The target is a glutaredoxin domain-containing protein from Armatimonadota.

Target sequence: MKILVYSTDWCSDCVRSKRLLKREGLVFQEIDIEEVPHSEDEMKVLNGGSRKIPTILIESESGRDILIEPSDPDLKSALNRHRTNG

Starting nanobody, numbered sequentially along the chain: EVQLVESGGGLVQPGGSLRLSCAASGRSFSSNSGGWYRQAPGKGRELVAGISSVGDRTGYADSVKGRFTISRDNAKNTLYLQMNSLRPEDTAVYYCAFLDVRFRGGYWEPYLYWGQGTLVTVSS

This is the structural model for those sequences.
Amino acid sequence: MKILVYSTDWCSDCVRSKRLLKREGLVFQEIDIEEVPHSEDEMKVLNGGSRKIPTILIESESGRDILIEPSDPDLKSALNRHRTNG
Amino acid sequence: EVQLVESGGGLVQPGGSLRLSCAASGRSFSSNSGGWYRQAPGKGRELVAGISSVGDRTGYADSVKGRFTISRDNAKNTLYLQMNSLRPEDTAVYYCAFLDVRFRGGYWEPYLYWGQGTLVTVSS
Repeated sequence: MKILVYSTDWCSDCVRSKRLLKREGLVFQEIDIEEVPHSEDEMKVLNGGSRKIPTILIESESGRDILIEPSDPDLKSALNRHRTNG
Repeated sequence: EVQLVESGGGLVQPGGSLRLSCAASGRSFSSNSGGWYRQAPGKGRELVAGISSVGDRTGYADSVKGRFTISRDNAKNTLYLQMNSLRPEDTAVYYCAFLDVRFRGGYWEPYLYWGQGTLVTVSS
């Protein structure tokens, strides 16, 4: 299971989602949309045009999910789908 | 060689319509999100519309919402922008793009493929 998080340092929703990922023992990569050139545009294209953080990409053998500002229950549900199928 | 080729630009009067196409070749983009950007003279490039890989999620800049519609045909590897009720401020070079986000060598690598652009001029 591979995880990418588009975020900023000041975003409380981002901190909450990252805390859930860490609590689940998961490794993830972060892209700071205010520091990495072009990354805000990449995130907007990835999530269908909206500027919303966190945007979280989860990939496994089961496929790819893109979560836009997920609640903790929705994030956990997505993580469970990717664990169960591979 | 991956190529994105925009077409459908031109000169149109205010209130008119144009349909832009972006034909991609060299690989399939059916699993990739896409978008349309534009760049007016003396301005930065801005995202106009975005679309998810399957087309079930779209988003628009406030300046075009309700007038522009993004769509895709994955079987043709093609992205579209329907532009209605055109205004002089829509004058720009329009670029299509596809985002490829890959996990390679233990690291996520986002890469944005760009087309060459097509000029849209809205003038009375």

All structures and outcomes here come from a structure prediction model, and no binding has been measured in an experiment.

What does Trp108Phe do in the binder's CDR3? The mutant is favored by the calculation and becomes the incumbent. Like tryptophan, phenylalanine rests against the target's strand residues Lys2, Ile3, Leu4, Gln29, Leu57 and Glu59, with a backbone hydrogen bond to Gln29. It gives up the indole's hydrogen bond to the Ile3 backbone, so the contacts alone do not explain the gain. The smaller ring may simply fit more comfortably.

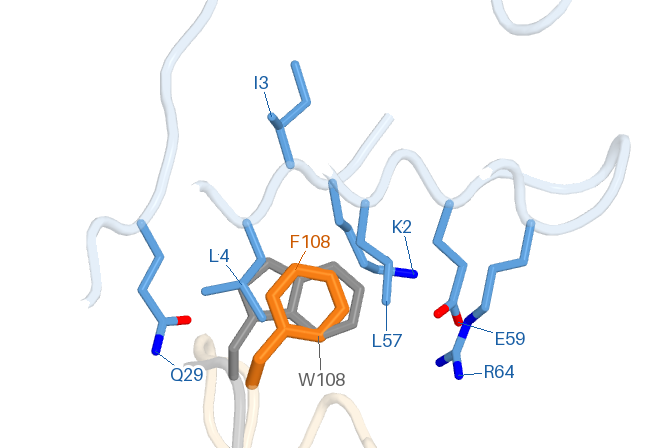
Trp108Phe among the target's Lys2, Ile3, Leu4, Gln29, Leu57 and Glu59, with the old side chain gray, the new one orange and target residues blue. The close-ups each come from a single predicted structure, whose polar contacts are dashed; the text follows the consensus of the predictions, so the two can differ.

How does Phe103Trp, in the same loop, compare? It is predicted to be harmless, scoring about level with the incumbent, which stays. Either ring lies against the target's Lys2, whose long side chain suits an aromatic face. Elsewhere, the binder's Arg57 gains a hydrogen bond to the backbone of target Asn47, while Phe108 stops packing on target Gln29.

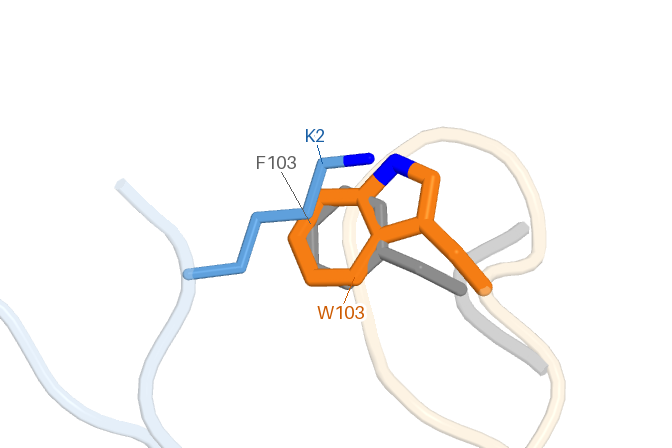
Phe103Trp beside the target's Lys2.

What happens when Gly59Ile in CDR2 joins Phe103Asn and Tyr107Ser in CDR3? The mutant scores far below the incumbent, and the model finds no reliable way to dock it. Previously, Gly59 formed a backbone hydrogen bond with Gly48 in a target loop, Phe103 covered target Lys2, and Tyr107 grazed target Gln29. Branching beside the loop or losing an aromatic ring could be costly, but the swaps cannot be separated.

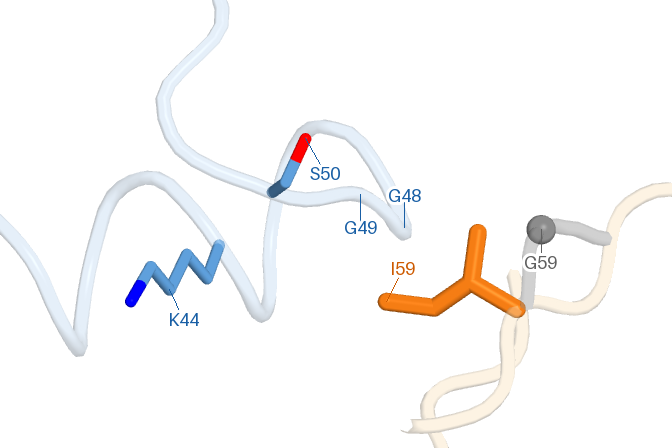
Gly59Ile near the target's Lys44, Gly48, Gly49 and Ser50.

What about Phe103Trp together with Leu112Ile, also in CDR3? The pair is disfavored by the calculation. Leu112 reaches both Glu42 and Val45 on a target helix, whereas isoleucine reaches only Glu42. Trp103 still meets target Lys2, and Phe108 again slips off target Gln29. Since Phe103Trp alone changes little, suspicion falls on position 112.

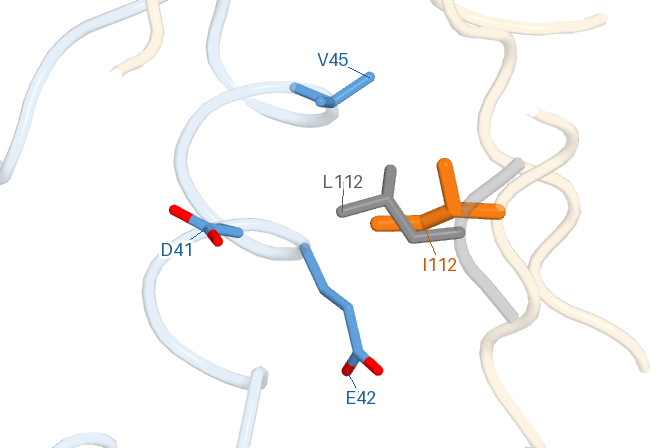
Leu112Ile beside the target's Asp41, Glu42 and Val45.

And Leu112Ile by itself? It is predicted to be harmful, with the same loss of contact with target Val45. The two side chains are equally large, but isoleucine branches closer to the backbone. Leucine's shape probably carries its nonpolar tip to the helix more effectively.

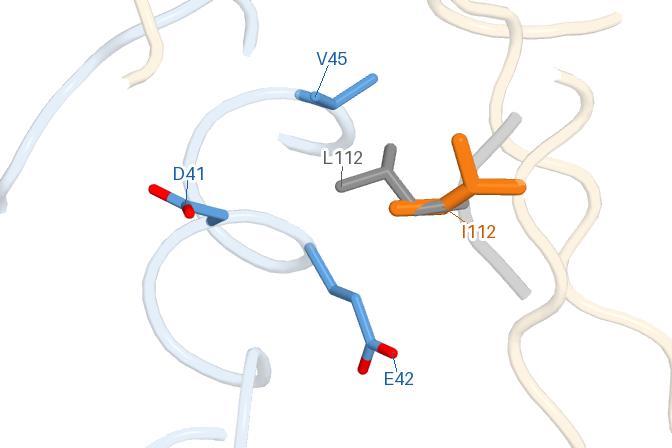
Leu112Ile alone, with the target's Asp41, Glu42 and Val45.

Where does Phe103Trp land when paired with Tyr107Gln? It scores about even with the incumbent and is not carried forward. Trp103 keeps the contact with target Lys2, and glutamine, like tyrosine, only brushes target Gln29. Phe108 loses its packing on Gln29 at no evident cost.

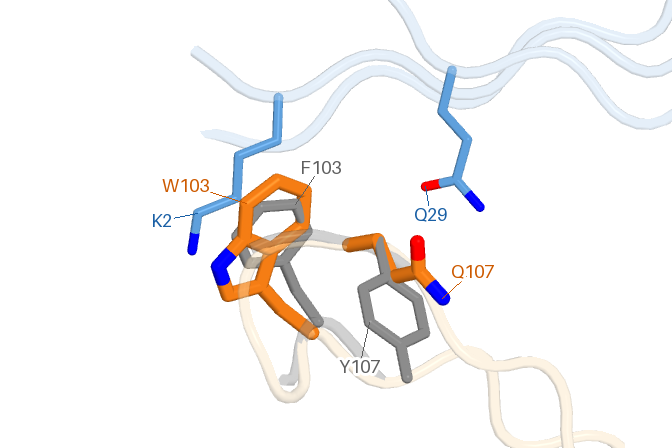
Phe103Trp and Tyr107Gln with the target's Lys2 and Gln29.

What does Tyr107Gln do alone? The swap is predicted to be harmless, and the incumbent is unchanged. Both side chains make only glancing contact with target Gln29, which suggests that the tyrosine ring adds little at this edge of the interface.

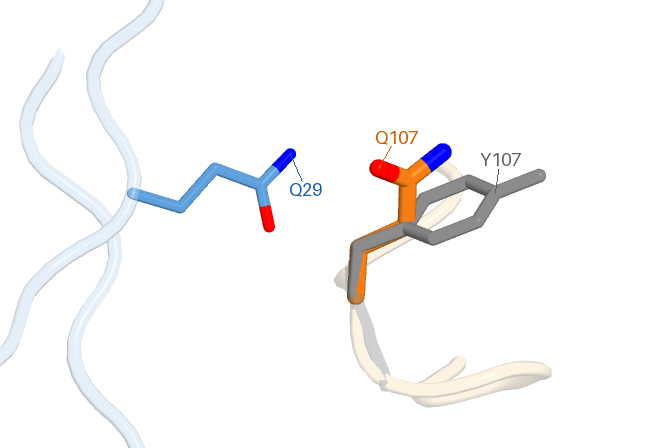
Tyr107Gln near the target's Gln29.

How do Gly59Asn and Phe108Ile fare together? They are strongly disfavored by the calculation, and no dependable complex emerges. The swaps alter both the residue bonded to target Gly48 and the ring spread across the target's strands. Isoleucine lacks that broad, flat face, a plausible problem, though asparagine may share the blame.

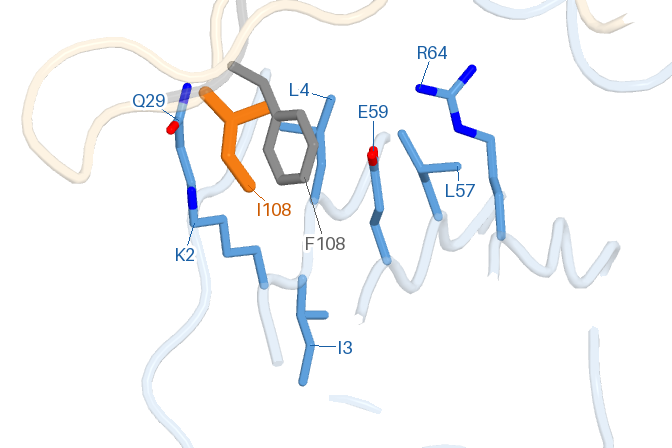
Phe108Ile with the target's Lys2, Ile3, Leu4, Gln29, Leu57 and Glu59.

What if Phe108Ile comes with Thr58Leu in CDR2 instead? This mutant scores far below the incumbent. Ile108 keeps target Lys2, Ile3 and Leu4 and the backbone bond to Gln29, but no longer packs on Gln29, Leu57 or Glu59. The binder's Phe103 picks up Glu59, while Val101 loses its backbone hydrogen bond to target Arg64. Position 58 skims target Gly48 either way, so the missing ring is the likelier cause, although it is not isolated.

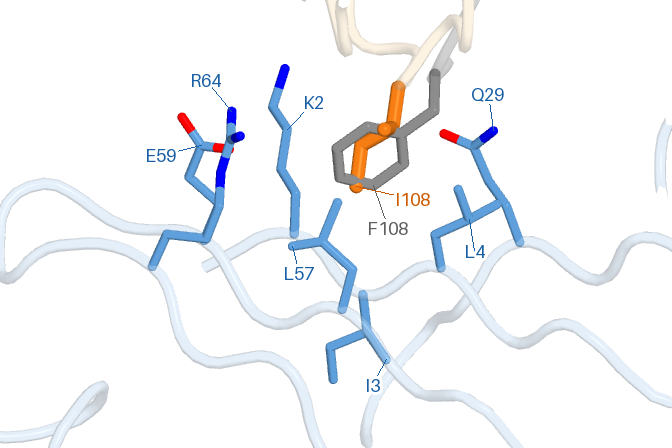
Phe108Ile facing the target's Lys2, Ile3, Leu4, Gln29, Leu57, Glu59 and Arg64.

What comes of combining Gly59Glu, Leu99Ile and Phe108Trp? The combination is predicted to be harmless, and the incumbent stays. The binder's Glu59 trades the backbone bond to target Gly48 for packing on Gly49 and Ser50, so glycine is not indispensable here. Ile99 in CDR3 retains leucine's contacts with target Glu42, Val45 and Leu46, and Trp108 restores the bond to target Ile3.

Nearby, framework Tyr37 shifts its hydrogen bond from the backbone of target Asp41 to the side chain, Val101 gains target Leu46, and Ser33 leaves target Val45. Gains and losses may be cancelling.

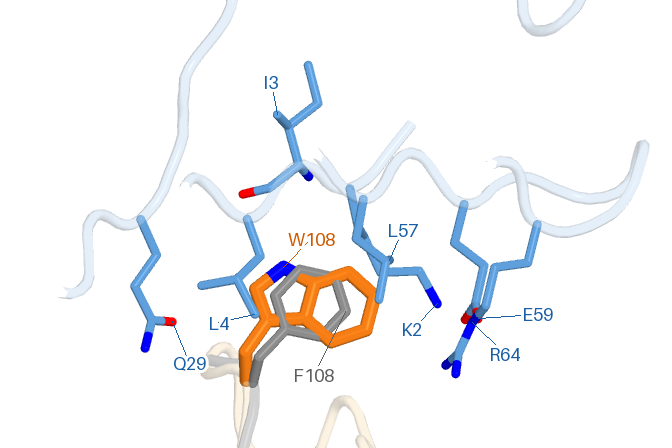
Phe108Trp among the target's Lys2, Ile3, Leu4, Gln29, Leu57 and Glu59.

How does the binder respond to Asp56Gly in CDR2 with Tyr107Pro? The mutant is predicted to be very harmful, with no trustworthy placement on the target. Asp56 has no lasting target contact and Tyr107 hardly any, so lost contacts do not explain this. Proline may distort the backbone next to Phe108, or glycine may loosen CDR2.

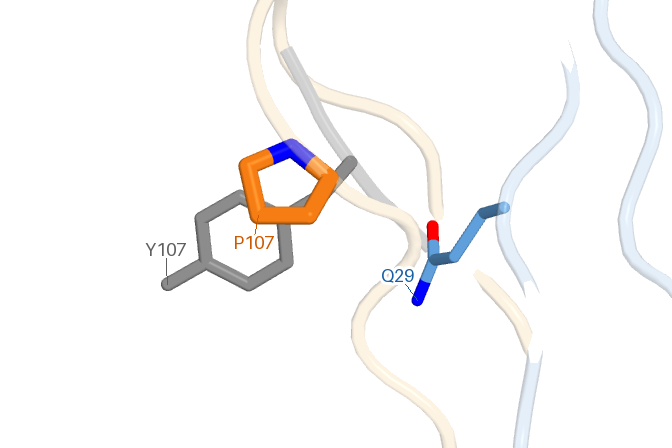
Tyr107Pro near the target's Gln29.

What follows from Ser33Tyr in CDR1, Gly50Tyr in CDR2 and Leu112Arg? The calculation heavily disfavors this mutant and cannot settle on a bound arrangement. In the incumbent, Ser33 sits against target Val45 and Leu46, Gly50 grazes Gly48 and Gly49, and Leu112 meets Glu42 and Val45. Tyrosines could crowd the end of the helix, and arginine puts a charge beside nonpolar Val45. Any of these could contribute.

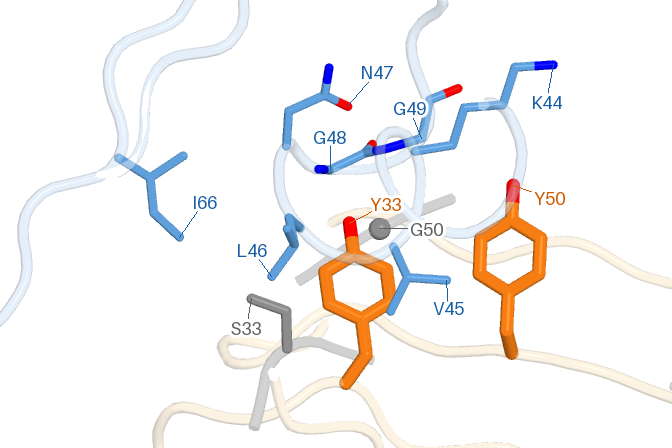
Ser33Tyr and Gly50Tyr along the target's Val45, Leu46, Asn47, Gly48 and Gly49.

What is the effect of Gly55Glu in CDR2 with Val101Ile in CDR3? The mutant scores above the incumbent and replaces it. Ile101 keeps valine's packing on target Leu57 and its backbone bond to Arg64, and also reaches Leu46. The binder's Val54 gains contact with target Ile66, while position 55 makes no consistent contact before or after. Fuller packing between the target's leucines is a reasonable explanation, though neither swap is tested alone.

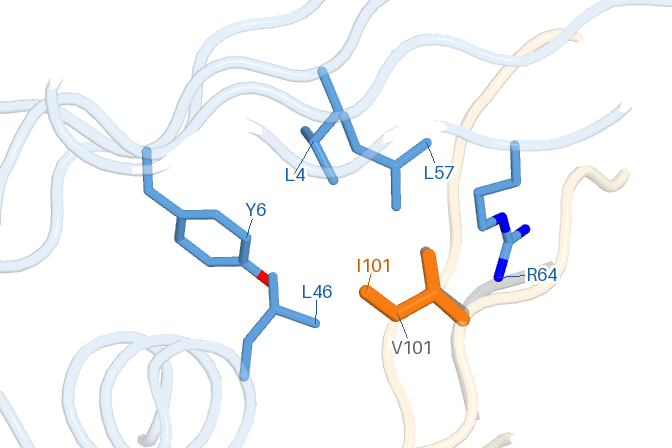
Val101Ile among the target's Leu4, Tyr6, Leu46, Leu57 and Arg64.

How do Gly50Asp, Gly59Glu and Phe108Glu work out? They score far below the new incumbent, and the model cannot place the binder with confidence. Acidic groups replace the glycines beside the target's Gly48 loop and the ring over its strands. Gly59Glu has been tolerated in other company, which points toward the other swaps. A carboxylate at 108 seems particularly ill suited to target Leu4, Leu57 and Glu59.

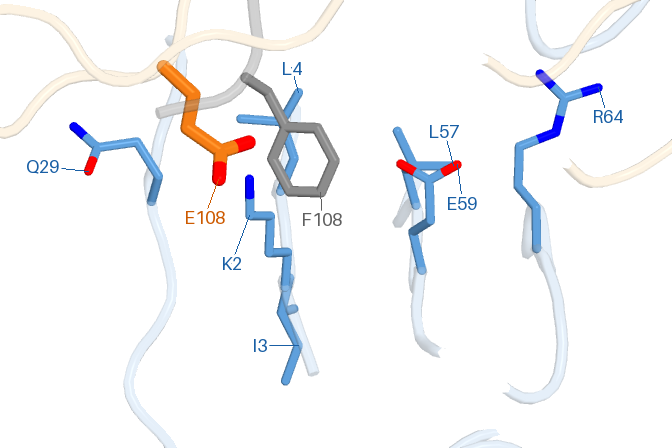
Phe108Glu facing the target's Lys2, Ile3, Leu4, Gln29, Leu57 and Glu59.

What about Gly50Asp with Ile101Leu? The pair is predicted to be very harmful. Asp50 packs on target Gly48 and hydrogen-bonds to its backbone, but Leu101 keeps only Leu46, losing Leu57 and the bond to Arg64. The binder's Arg57 also leaves target Ile68, and Phe108 leaves target Ile3 and Glu59. Either swap might be displacing the binder from the strands, and the new hydrogen bond evidently does not compensate.

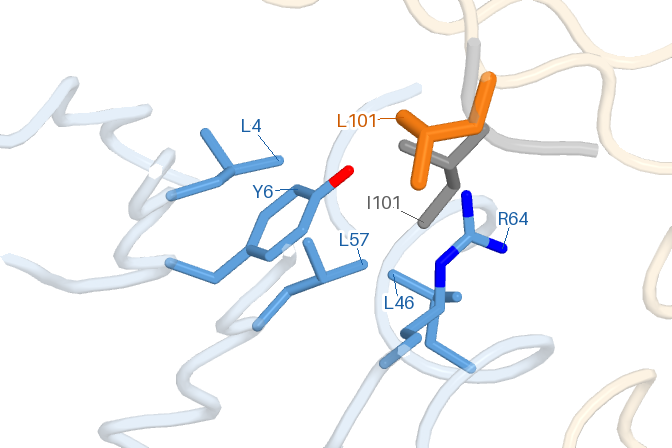
Ile101Leu among the target's Leu4, Tyr6, Leu46, Leu57 and Arg64.

What do Ser33Gly, Ser52Asp in CDR2 and Phe103Trp do together? They are predicted to be helpful, and all three enter the incumbent. Both serines give up hydrogen bonds to the backbone of target Leu46. Gly33 now only brushes Val45, Asp52 rests against Asn47, and Trp103 stays on Lys2. The backbone bond to target Arg64 passes from the binder's Ile101 to Ser31. Phe103Trp was neutral earlier, so a resettling around the helix end may be responsible, but the contacts offer no clear reason.

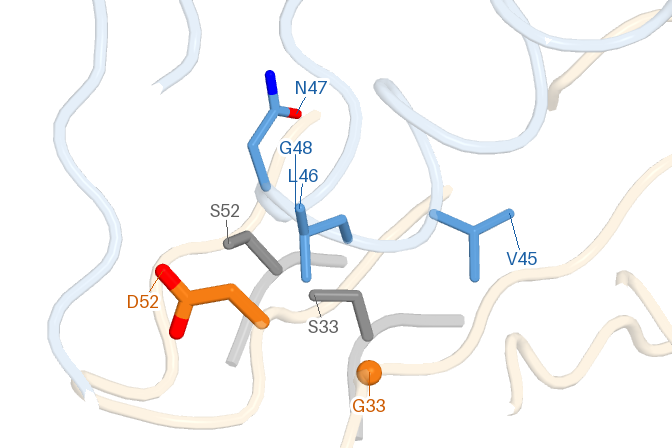
Ser52Asp and Ser33Gly beside the target's Val45, Leu46, Asn47 and Gly48.

How does Asn32Arg in CDR1 compare? It scores about the same as the incumbent and is not kept. Asparagine lightly touches target Val45, Leu46 and Arg64, while arginine finds no steady partner. The binder's Leu112 gains packing on target Glu42. The side chain at 32 appears to contribute little.

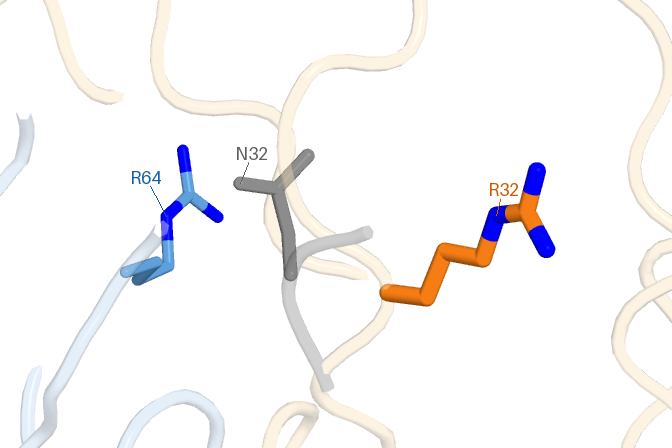
Asn32Arg near the target's Arg64.

What happens with Gly34Met in CDR1 plus Tyr107Gln and Glu109Ile in CDR3? The mutant is favored by the calculation and becomes the incumbent. Position 34 still just grazes target Val45, 107 just grazes Gln29, and 109 has no regular partner. Elsewhere, Ile101 regains its backbone bond to target Arg64, Leu112 gains Glu42, and Pro110 loses target Ile31. The benefit may be indirect, through loop shape or the removal of a negative charge, and no single swap can take the credit.

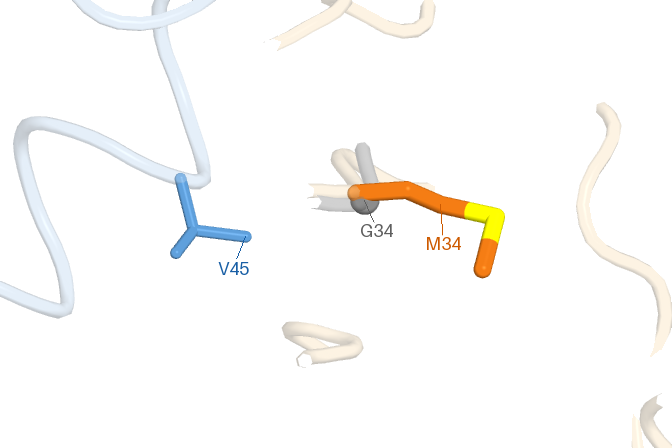
Gly34Met near the target's Val45.

This incumbent is the best design overall and scores far above the starting nanobody. It carries Ser33Gly, Gly34Met, Ser52Asp, Gly55Glu, Val101Ile, Phe103Trp, Tyr107Gln, Trp108Phe and Glu109Ile.

Final sequence: EVQLVESGGGLVQPGGSLRLSCAASGRSFSSNGMGWYRQAPGKGRELVAGIDSVEDRTGYADSVKGRFTISRDNAKNTLYLQMNSLRPEDTAVYYCAFLDIRWRGGQFIPYLYWGQGTLVTVSS

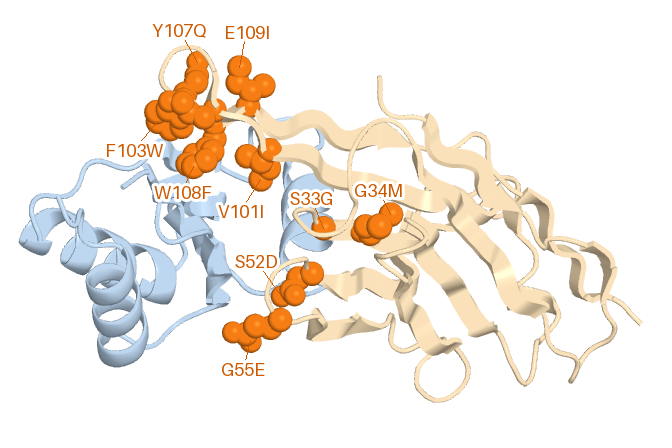
The whole final complex, with the target pale blue, the binder pale orange and the side chains that differ from the start as orange spheres.

Against the target's strands, the predictions favor an aromatic ring at binder position 108, preferably phenylalanine, covering Lys2, Ile3, Leu4, Leu57 and Glu59. Isoleucine at 101 bridges target Leu46 and Leu57, and either phenylalanine or tryptophan at 103 suits Lys2. Backbone hydrogen bonds to target Gln29, Arg64 and Gly48 complete the modelled fit.

Along the target's helix, from Asp41 to Leu46, the favored designs present leucine at 112, a branched nonpolar residue at 99, and framework Tyr37 and Leu47. They keep binder positions 33 and 50 small, while Asp52 meets target Asn47 and the binder's Val54 and Arg57 lie against target Ile66 and Ile68.

The predictions argue directly against isoleucine at 112. More tentatively, since these swaps only appear in combinations, they disfavor a nonaromatic residue at 108, leucine at 101, proline at 107, tyrosine at 33, tyrosine or aspartate at 50, and isoleucine or asparagine at 59. Across these mutants, well-shaped nonpolar packing appears to matter more than extra hydrogen bonds.